# A nanobody against the ribonuclease P protein

The target is the protein component of ribonuclease P from Pseudomonadota, part of the enzyme that trims the 5′ ends of precursor tRNAs.

Target sequence: MPDVTPEHRPPAAGAPEGIPSPARLERLRRRRDFLRVAAARNKFVTPGMVVQAAPRPSGDDAIGVGFTVTRKVGSAVVRNRARRRLREIARQHLPLCGQPGTDYVLIGRGATVSRPFARLASDLARALSALHRRRRQGGTSA

Starting binder, a 114-residue nanobody: QVQLQESGGGLVQAGGSLRLSCAASGSISRYDPMGWYRQAPGKQREFVAISFGDYTRYAGSVKGRFTISRDNAKNTVYLQMNSLEPEDTAVYYCNVRYNQRQYWGQGTQVTVSA

Predicted structure:
């Protein structure tokens, strides 16, 4: 008697399908986090920003980002504008381009306020390239 | 609206090479990240490589074997895949992030036989 055993095909388990989510972007707000990232001594200077990086202490795969602007940049209004511009650049690019498990601090400079967004994006791209190719991480590949 | 078209997939023996191409329509610049993802049967789509200006990043499993490059005049990103292994078998998808949205191609099949 073929086919007497009921065919058992449970519904497929809810395995995730489709598009991977970008890395979770978390805001750094506490002074201790800014000090920790600075203490890693891993930074890169560009015309539109300085970028610092350090591993996240939690060990998760999120990306942290903090923003500072030095008093020499200008008035509170000017510094707030610089910070907003850096936040927008980070929001657009770090979820996909940042290294998972890393905290970044973006530091505003005089040019941050007026530099075209395309140039700020170029600055961030160069900074990410430099920060993740440092000599201590394996030296020059060529 | 951005449209992406991948090409260059195929069947190759282990140790072989393939070069994937992805042409993007629209006003994409070198500072709109473009990259490659892949999905094997029954698995989640996973990151392979990304290009953002002069910055590139690779998944650990392909680092040293795959190279992403970009021809900005053609709005085209490439993936040179060397030293292919059977576990590289997947549908490879091109991706761009433009105006905070991700756009995906339809995918190209890469099959690596032992």
């Amino acid at each position: 008697m073929p086919d007497v055993t009921p065919e058992h095909r449970p519904p497929a388990a809810g395995a995730p399908e489709g598009i991977p989510s970008p890395a979770r972007l978390e805001r750094l707000r506490r002074r201790r986090d800014f000090l920790r990232v600075a203490a890693a001594r891993n930074k890169f200077v560009t015309p539109g920003m300085v970028v610092q990086a350090a591993p996240r202490p939690s060990g998760d795969d999120a990306i942290g980002v903090g923003f500072t602007v030095t008093r020499k940049v200008g008035s509170a209004v000017v510094r707030n504008r610089a910070r907003r511009r850096l936040r927008e650049i980070a929001r657009q690019h770090l979820p996909l381009c940042g290294q998972p498990g890393t905290d970044y601090v973006l530091i505003g400079r005089g040019a941050t306020v007026s530099r075209p967004f395309a140039r700020l994006a170029s600055d961030l791209a160069r900074a990410l390239s430099a920060l993740h190719r440092r000599r201590r991480q394996g030296g020059t590949s060529a | 609206q951005v449209q992406l078209q991948e090409s260059g997939g195929g069947l190759v023996q282990a140790g072989g090479s393939l070069r994937l191409s992805c042409a993007a329509s629209g006003s994409i610049s070198r500072y709109d990240p473009m990259g490659w993802y892949r999905q094997a049967p029954g698995k989640q789509r996973e990151f392979v490589a990304i290009s953002f200006g002069d910055y590139t990043r690779y998944a650990g499993s392909v680092k040293g074997r795959f190279t992403i490059s970009r021809d900005n005049a053609k709005n085209t990103v490439y993936l040179q895949m060397n030293s292919l292994e059977p576990e590289d078998t997947a549908v490879y998808y091109c991706n761009v992030r433009y105006n905070q949205r991700q756009y995906w191609g339809q995918g190209t099949q890469v099959t690596v036989s032992a």

The site spans the target's helical stretches E88–C97 and A118–S129, the adjoining loop residues G98–P100 and H132, and the N-terminal loop A15–S21. Numbering runs sequentially along each chain, without an antibody scheme. Every structure and binding change here is computed, not measured. Each mutant is compared with the parent sequence, the best design up to that point.

## CDR1 and CDR2 against the helices

If the binder undergoes Y31F and I50G, its complex is predicted to form far less readily. In the parent, Y31 lies against target A121 and S122 and hydrogen-bonds to S122, while I50 covers target L96. The mutant cannot be placed reliably. Phenylalanine lacks the hydroxyl and glycine may leave a cavity, but the two effects cannot be separated.

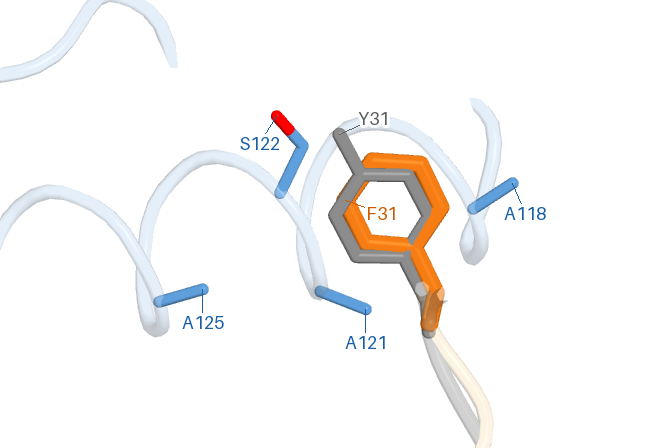
Y31F overlaid on the parent pose near target A121 and S122, with the old side chain gray, the new one orange and target residues blue. These views use one predicted model apiece and draw its polar contacts as dashes; the discussion ignores those that don't recur across predictions.

Following F52T and G53D, the binder is expected to bind far less tightly. Binder F52 bridges both helical stretches, touching target H93, C97, A121, L124, A125 and L128, and G53 only grazes A125. No convincing complex emerges. Threonine probably cannot fill this largely nonpolar patch, and aspartate adds a charge beside it.

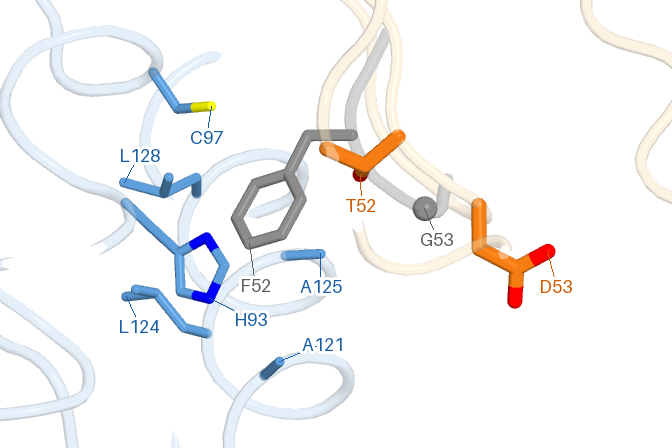
F52T and G53D overlaid on the parent pose, with target H93, C97, A125 and L128.

Introduced together, D54Y and Y55R give a severely compromised predicted affinity. Binder D54 makes little contact, but Y55 hydrogen-bonds to the backbone of target C97 and rests against A125, L128 and S129. The new pose is uncertain. A flexible, charged arginine may substitute poorly for that ring, though the added bulk at 54 could also matter.

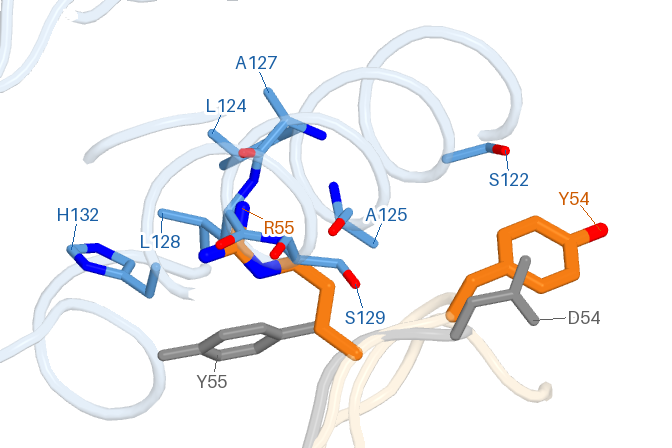
D54Y and Y55R overlaid on the parent pose, with target A125, L128, S129 and H132.

For mutant Y31D, D54P, predicted binding is enhanced. Binder D31 keeps a hydrogen bond to target S122 but gives up A121. Where D54 only brushed the helix, P54 sits against target A125, R126 and S129, with a backbone hydrogen bond to S129. Proline may also stiffen the loop. Binder R57 gains a bond to the target's G98 backbone, while Y37 loses target P20. Neither change is tested alone, and both enter the parent sequence.

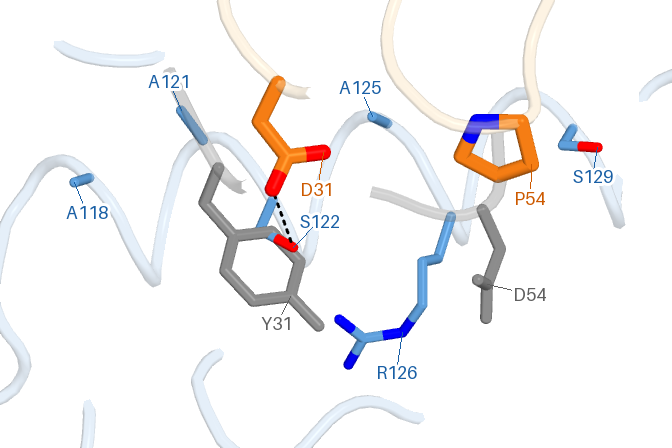
Y31D and D54P beside target S122, A125, R126 and S129.

If F52V and Y55F are made, the binder is predicted to bind much worse. The model finds no dependable arrangement. Valine has less reach than F52 across the patch around target L124 and L128, and phenylalanine lacks the hydroxyl that presumably ties Y55 to the target's C97 backbone. Either loss could be responsible.

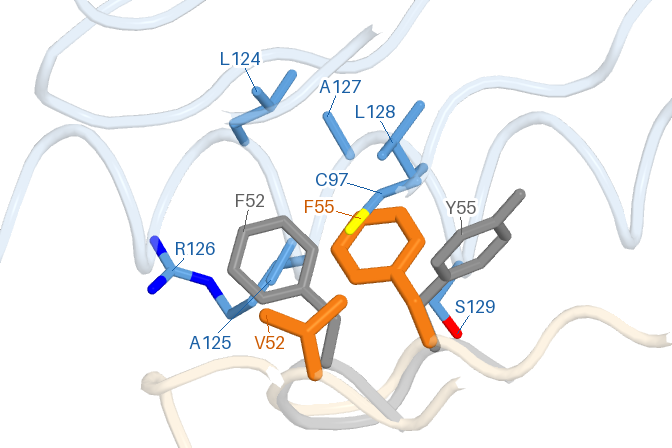
F52V and Y55F overlaid on the parent pose, with target C97, L124, A125 and L128.

Computed against the parent, Y55N with N95K is strongly negative for binding. The pose is again unresolved. Asparagine can hydrogen-bond, but is probably too short to replace Y55 between target C97, L128 and H132. In CDR3, lysine brings a charge to where N95 skims the nonpolar target L96.

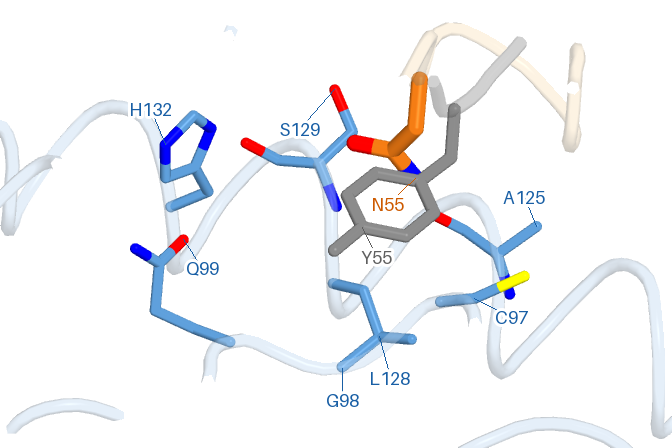
Y55N beside target C97, L128, S129 and H132.

With D31N and P54V, the complex is predicted to form about as readily. The binder shifts, and N31 trades target S122 for contact with A121 and hydrogen bonds to H93 and the A118 backbone. Binder V54 keeps only target R126 among the proline's partners. The new contacts may offset the lost ones, but the parent stays.

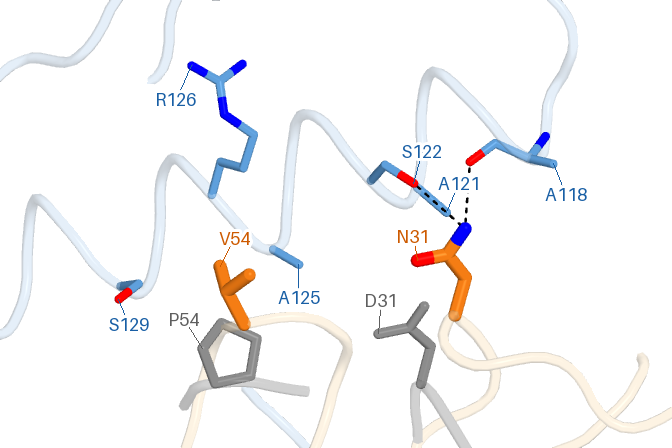
D31N and P54V beside target A118, A121, S122 and R126.

## Around target Q92 and L96

Following P33S and R97K, the binder is expected to bind less tightly. Binder P33 lies against target H93 and C97, whereas serine makes only glancing contact as the pose moves. Binder K97 keeps the arginine's hydrogen bond to the target's Q92 backbone and also touches L96. Loss of the proline's snug fit is therefore the likelier cause, though it is not isolated.

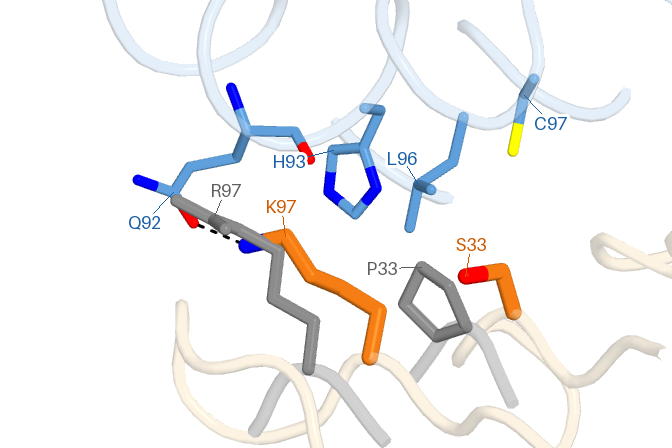
P33S and R97K beside target Q92, H93, L96 and C97.

Introduced into the binder, N95F and Q102M give an improved predicted affinity. Binder F95 now settles against target L96, which asparagine hardly reached. Position 102 moves from a light touch on target P20 to one on L96, and binder Y37 regains P20 in the shifted pose. Nonpolar side chains plausibly shield the leucine better than amides do. The pair is carried into the parent sequence.

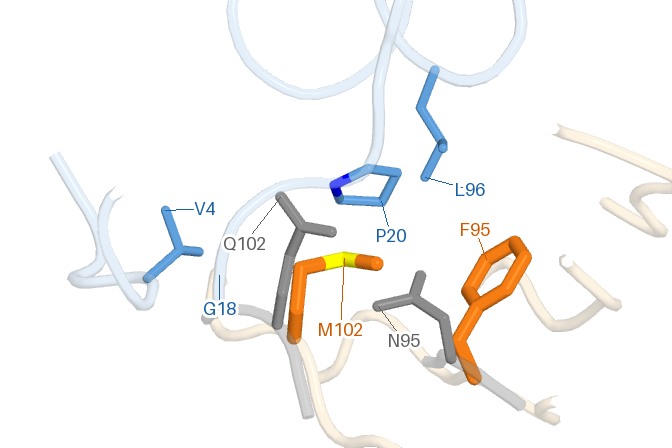
N95F and Q102M beside target P20 and L96.

## CDR2 and the rim of the site

For mutant Y55L, R57V, predicted binding is diminished. Binder L55 keeps much of the tyrosine's nonpolar contact but loses the hydrogen bond to target C97. Valine cannot reproduce R57's bonds to the backbone of target L96, C97 and G98, or its contact with Q99 and P100. The binder shifts, gaining a salt bridge from D31 to target R119, but this apparently does not compensate.

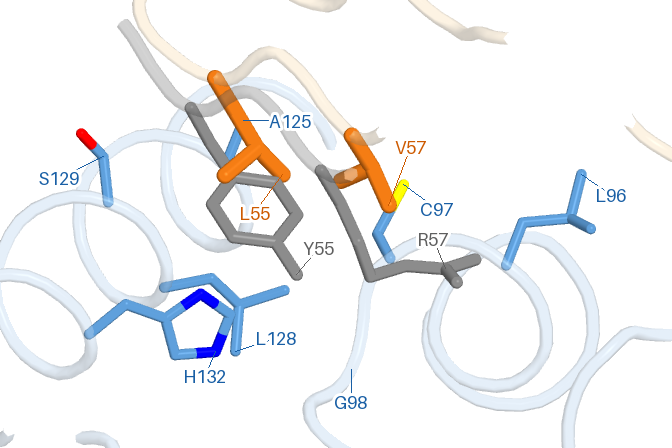
Y55L and R57V beside target L96, C97, G98 and L128.

If F52I and M102L are made, the binder is predicted to bind far worse. No trustworthy pose results. Binder M102 only grazes target L96, so suspicion falls on position 52. Isoleucine is hydrophobic but, like threonine and valine, lacks the broad ring that spans target H93 to L128.

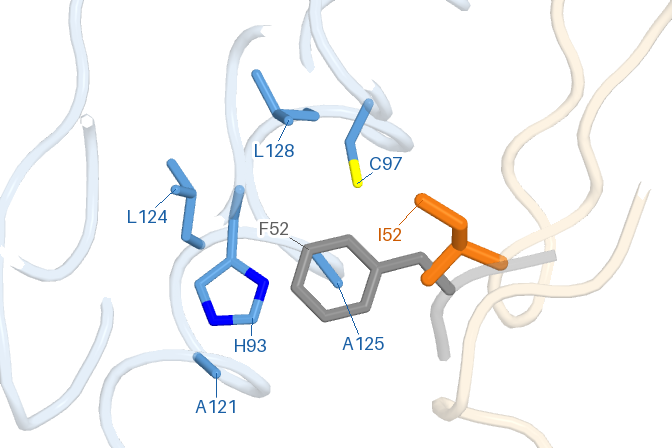
F52I overlaid on the parent pose, with target H93, C97, L124 and L128.

Computed against the parent, Q100Y with M102Y is essentially flat for binding. Binder Y100 touches target Q92 as glutamine did, and Y102 reaches target I19 and L96. Meanwhile, binder R57 loses its bond to target C97, and binder R97 leaves L96. The rim seems to accept rings without net benefit, and the parent is unchanged.

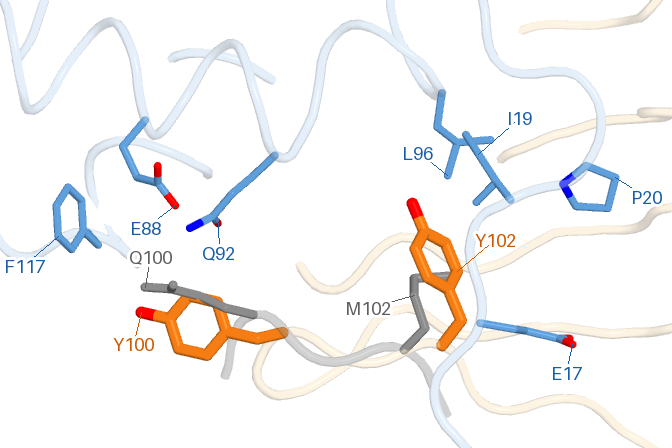
Q100Y and M102Y beside target I19, Q92 and L96.

If the binder undergoes D31T and N99D, its complex is predicted to form about as readily. Binder T31 loses the hydrogen bond to target S122 but touches both A121 and S122, suggesting that the bond is replaceable. Binder position 99 has no lasting target contact with either residue. Neither change is kept.

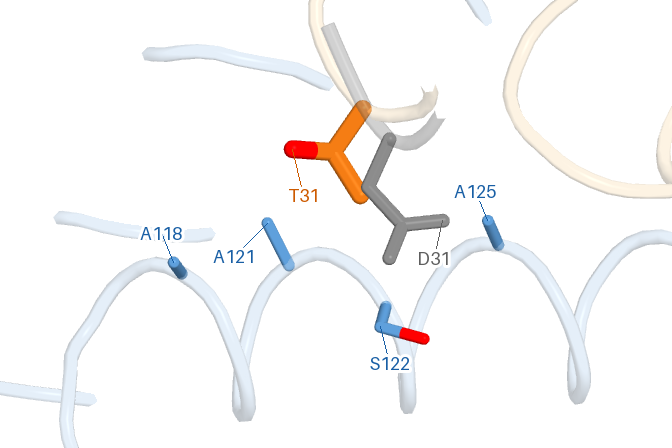
D31T beside target A121 and S122.

Following R57L and M102I, the binder is expected to bind much less tightly. The complex cannot be modelled with confidence. Leucine, like valine, has no side-chain donor for the target's L96–G98 backbone. That loss probably matters more than altering the peripheral M102, although the pair does not settle it.

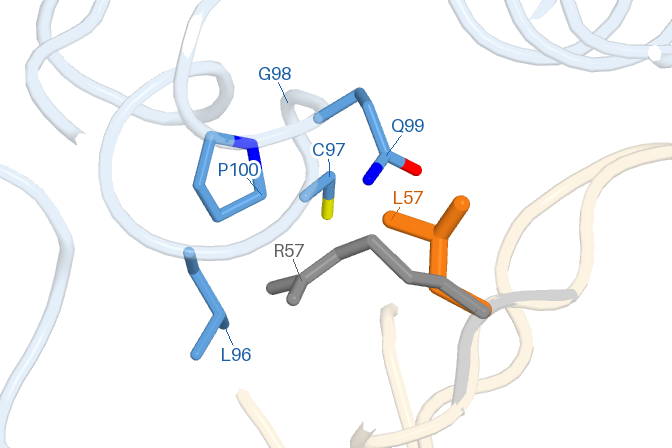
R57L overlaid on the parent pose, with target L96 through P100.

Introduced together, D31Y and R57K give a roughly conserved predicted affinity. Binder Y31 rests against target S122 and A125 without the aspartate's hydrogen bond. Binder K57 still bonds to the backbone of target L96 and G98, suggesting that a long, positively charged donor is what suits this position. The parent is retained.

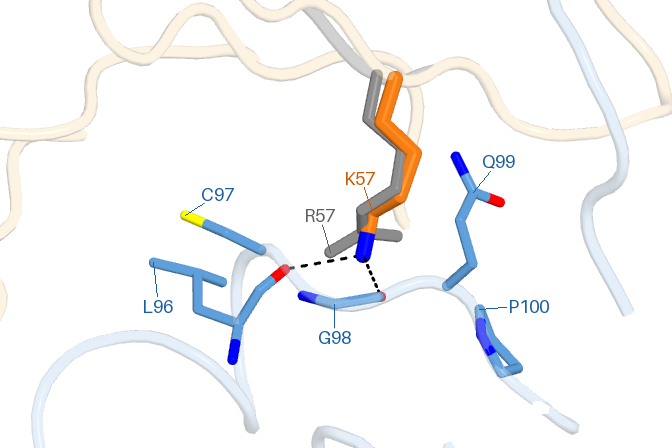
R57K beside target L96, C97, G98 and Q99.

## The assembled interface

The best design carries Y31D, D54P, N95F and Q102M. It is predicted to bind far better than the starting nanobody, with a confidently modelled interface.

Final sequence: QVQLQESGGGLVQAGGSLRLSCAASGSISRDDPMGWYRQAPGKQREFVAISFGPYTRYAGSVKGRFTISRDNAKNTVYLQMNSLEPEDTAVYYCFVRYNQRMYWGQGTQVTVSA

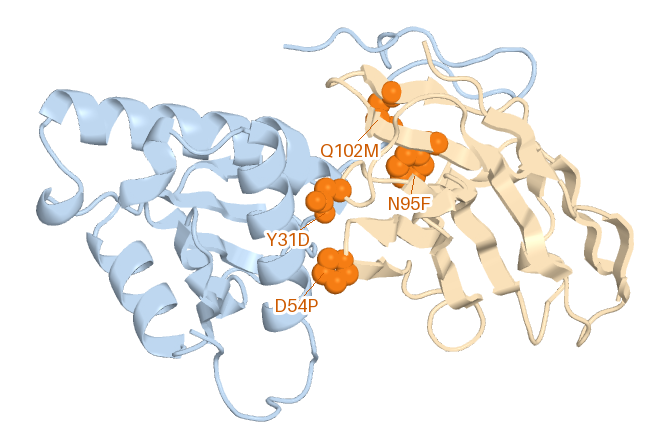
The whole final complex, with the target pale blue, the binder pale orange and side chains that differ from the start as orange spheres.

## What the target wants

The predictions favor a CDR2 with phenylalanine at 52 across the patch between the helices, tyrosine at 55 bonding to the target's C97 backbone, and arginine or lysine at 57 for the backbone around target L96–G98. They also favor nonpolar cover for target L96 and C97 from binder P33, I50 and F95. Proline suits 54, though valine is tolerated there alongside D31N. Binder positions 31, 99, 100 and 102 appear more permissive.

Because all changes come in pairs, these assignments are inferences. The computed results argue against smaller, branched residues at 52, replacing the tyrosine at 55, aliphatic residues at 57, and stripping nonpolar contact from 33 or 50.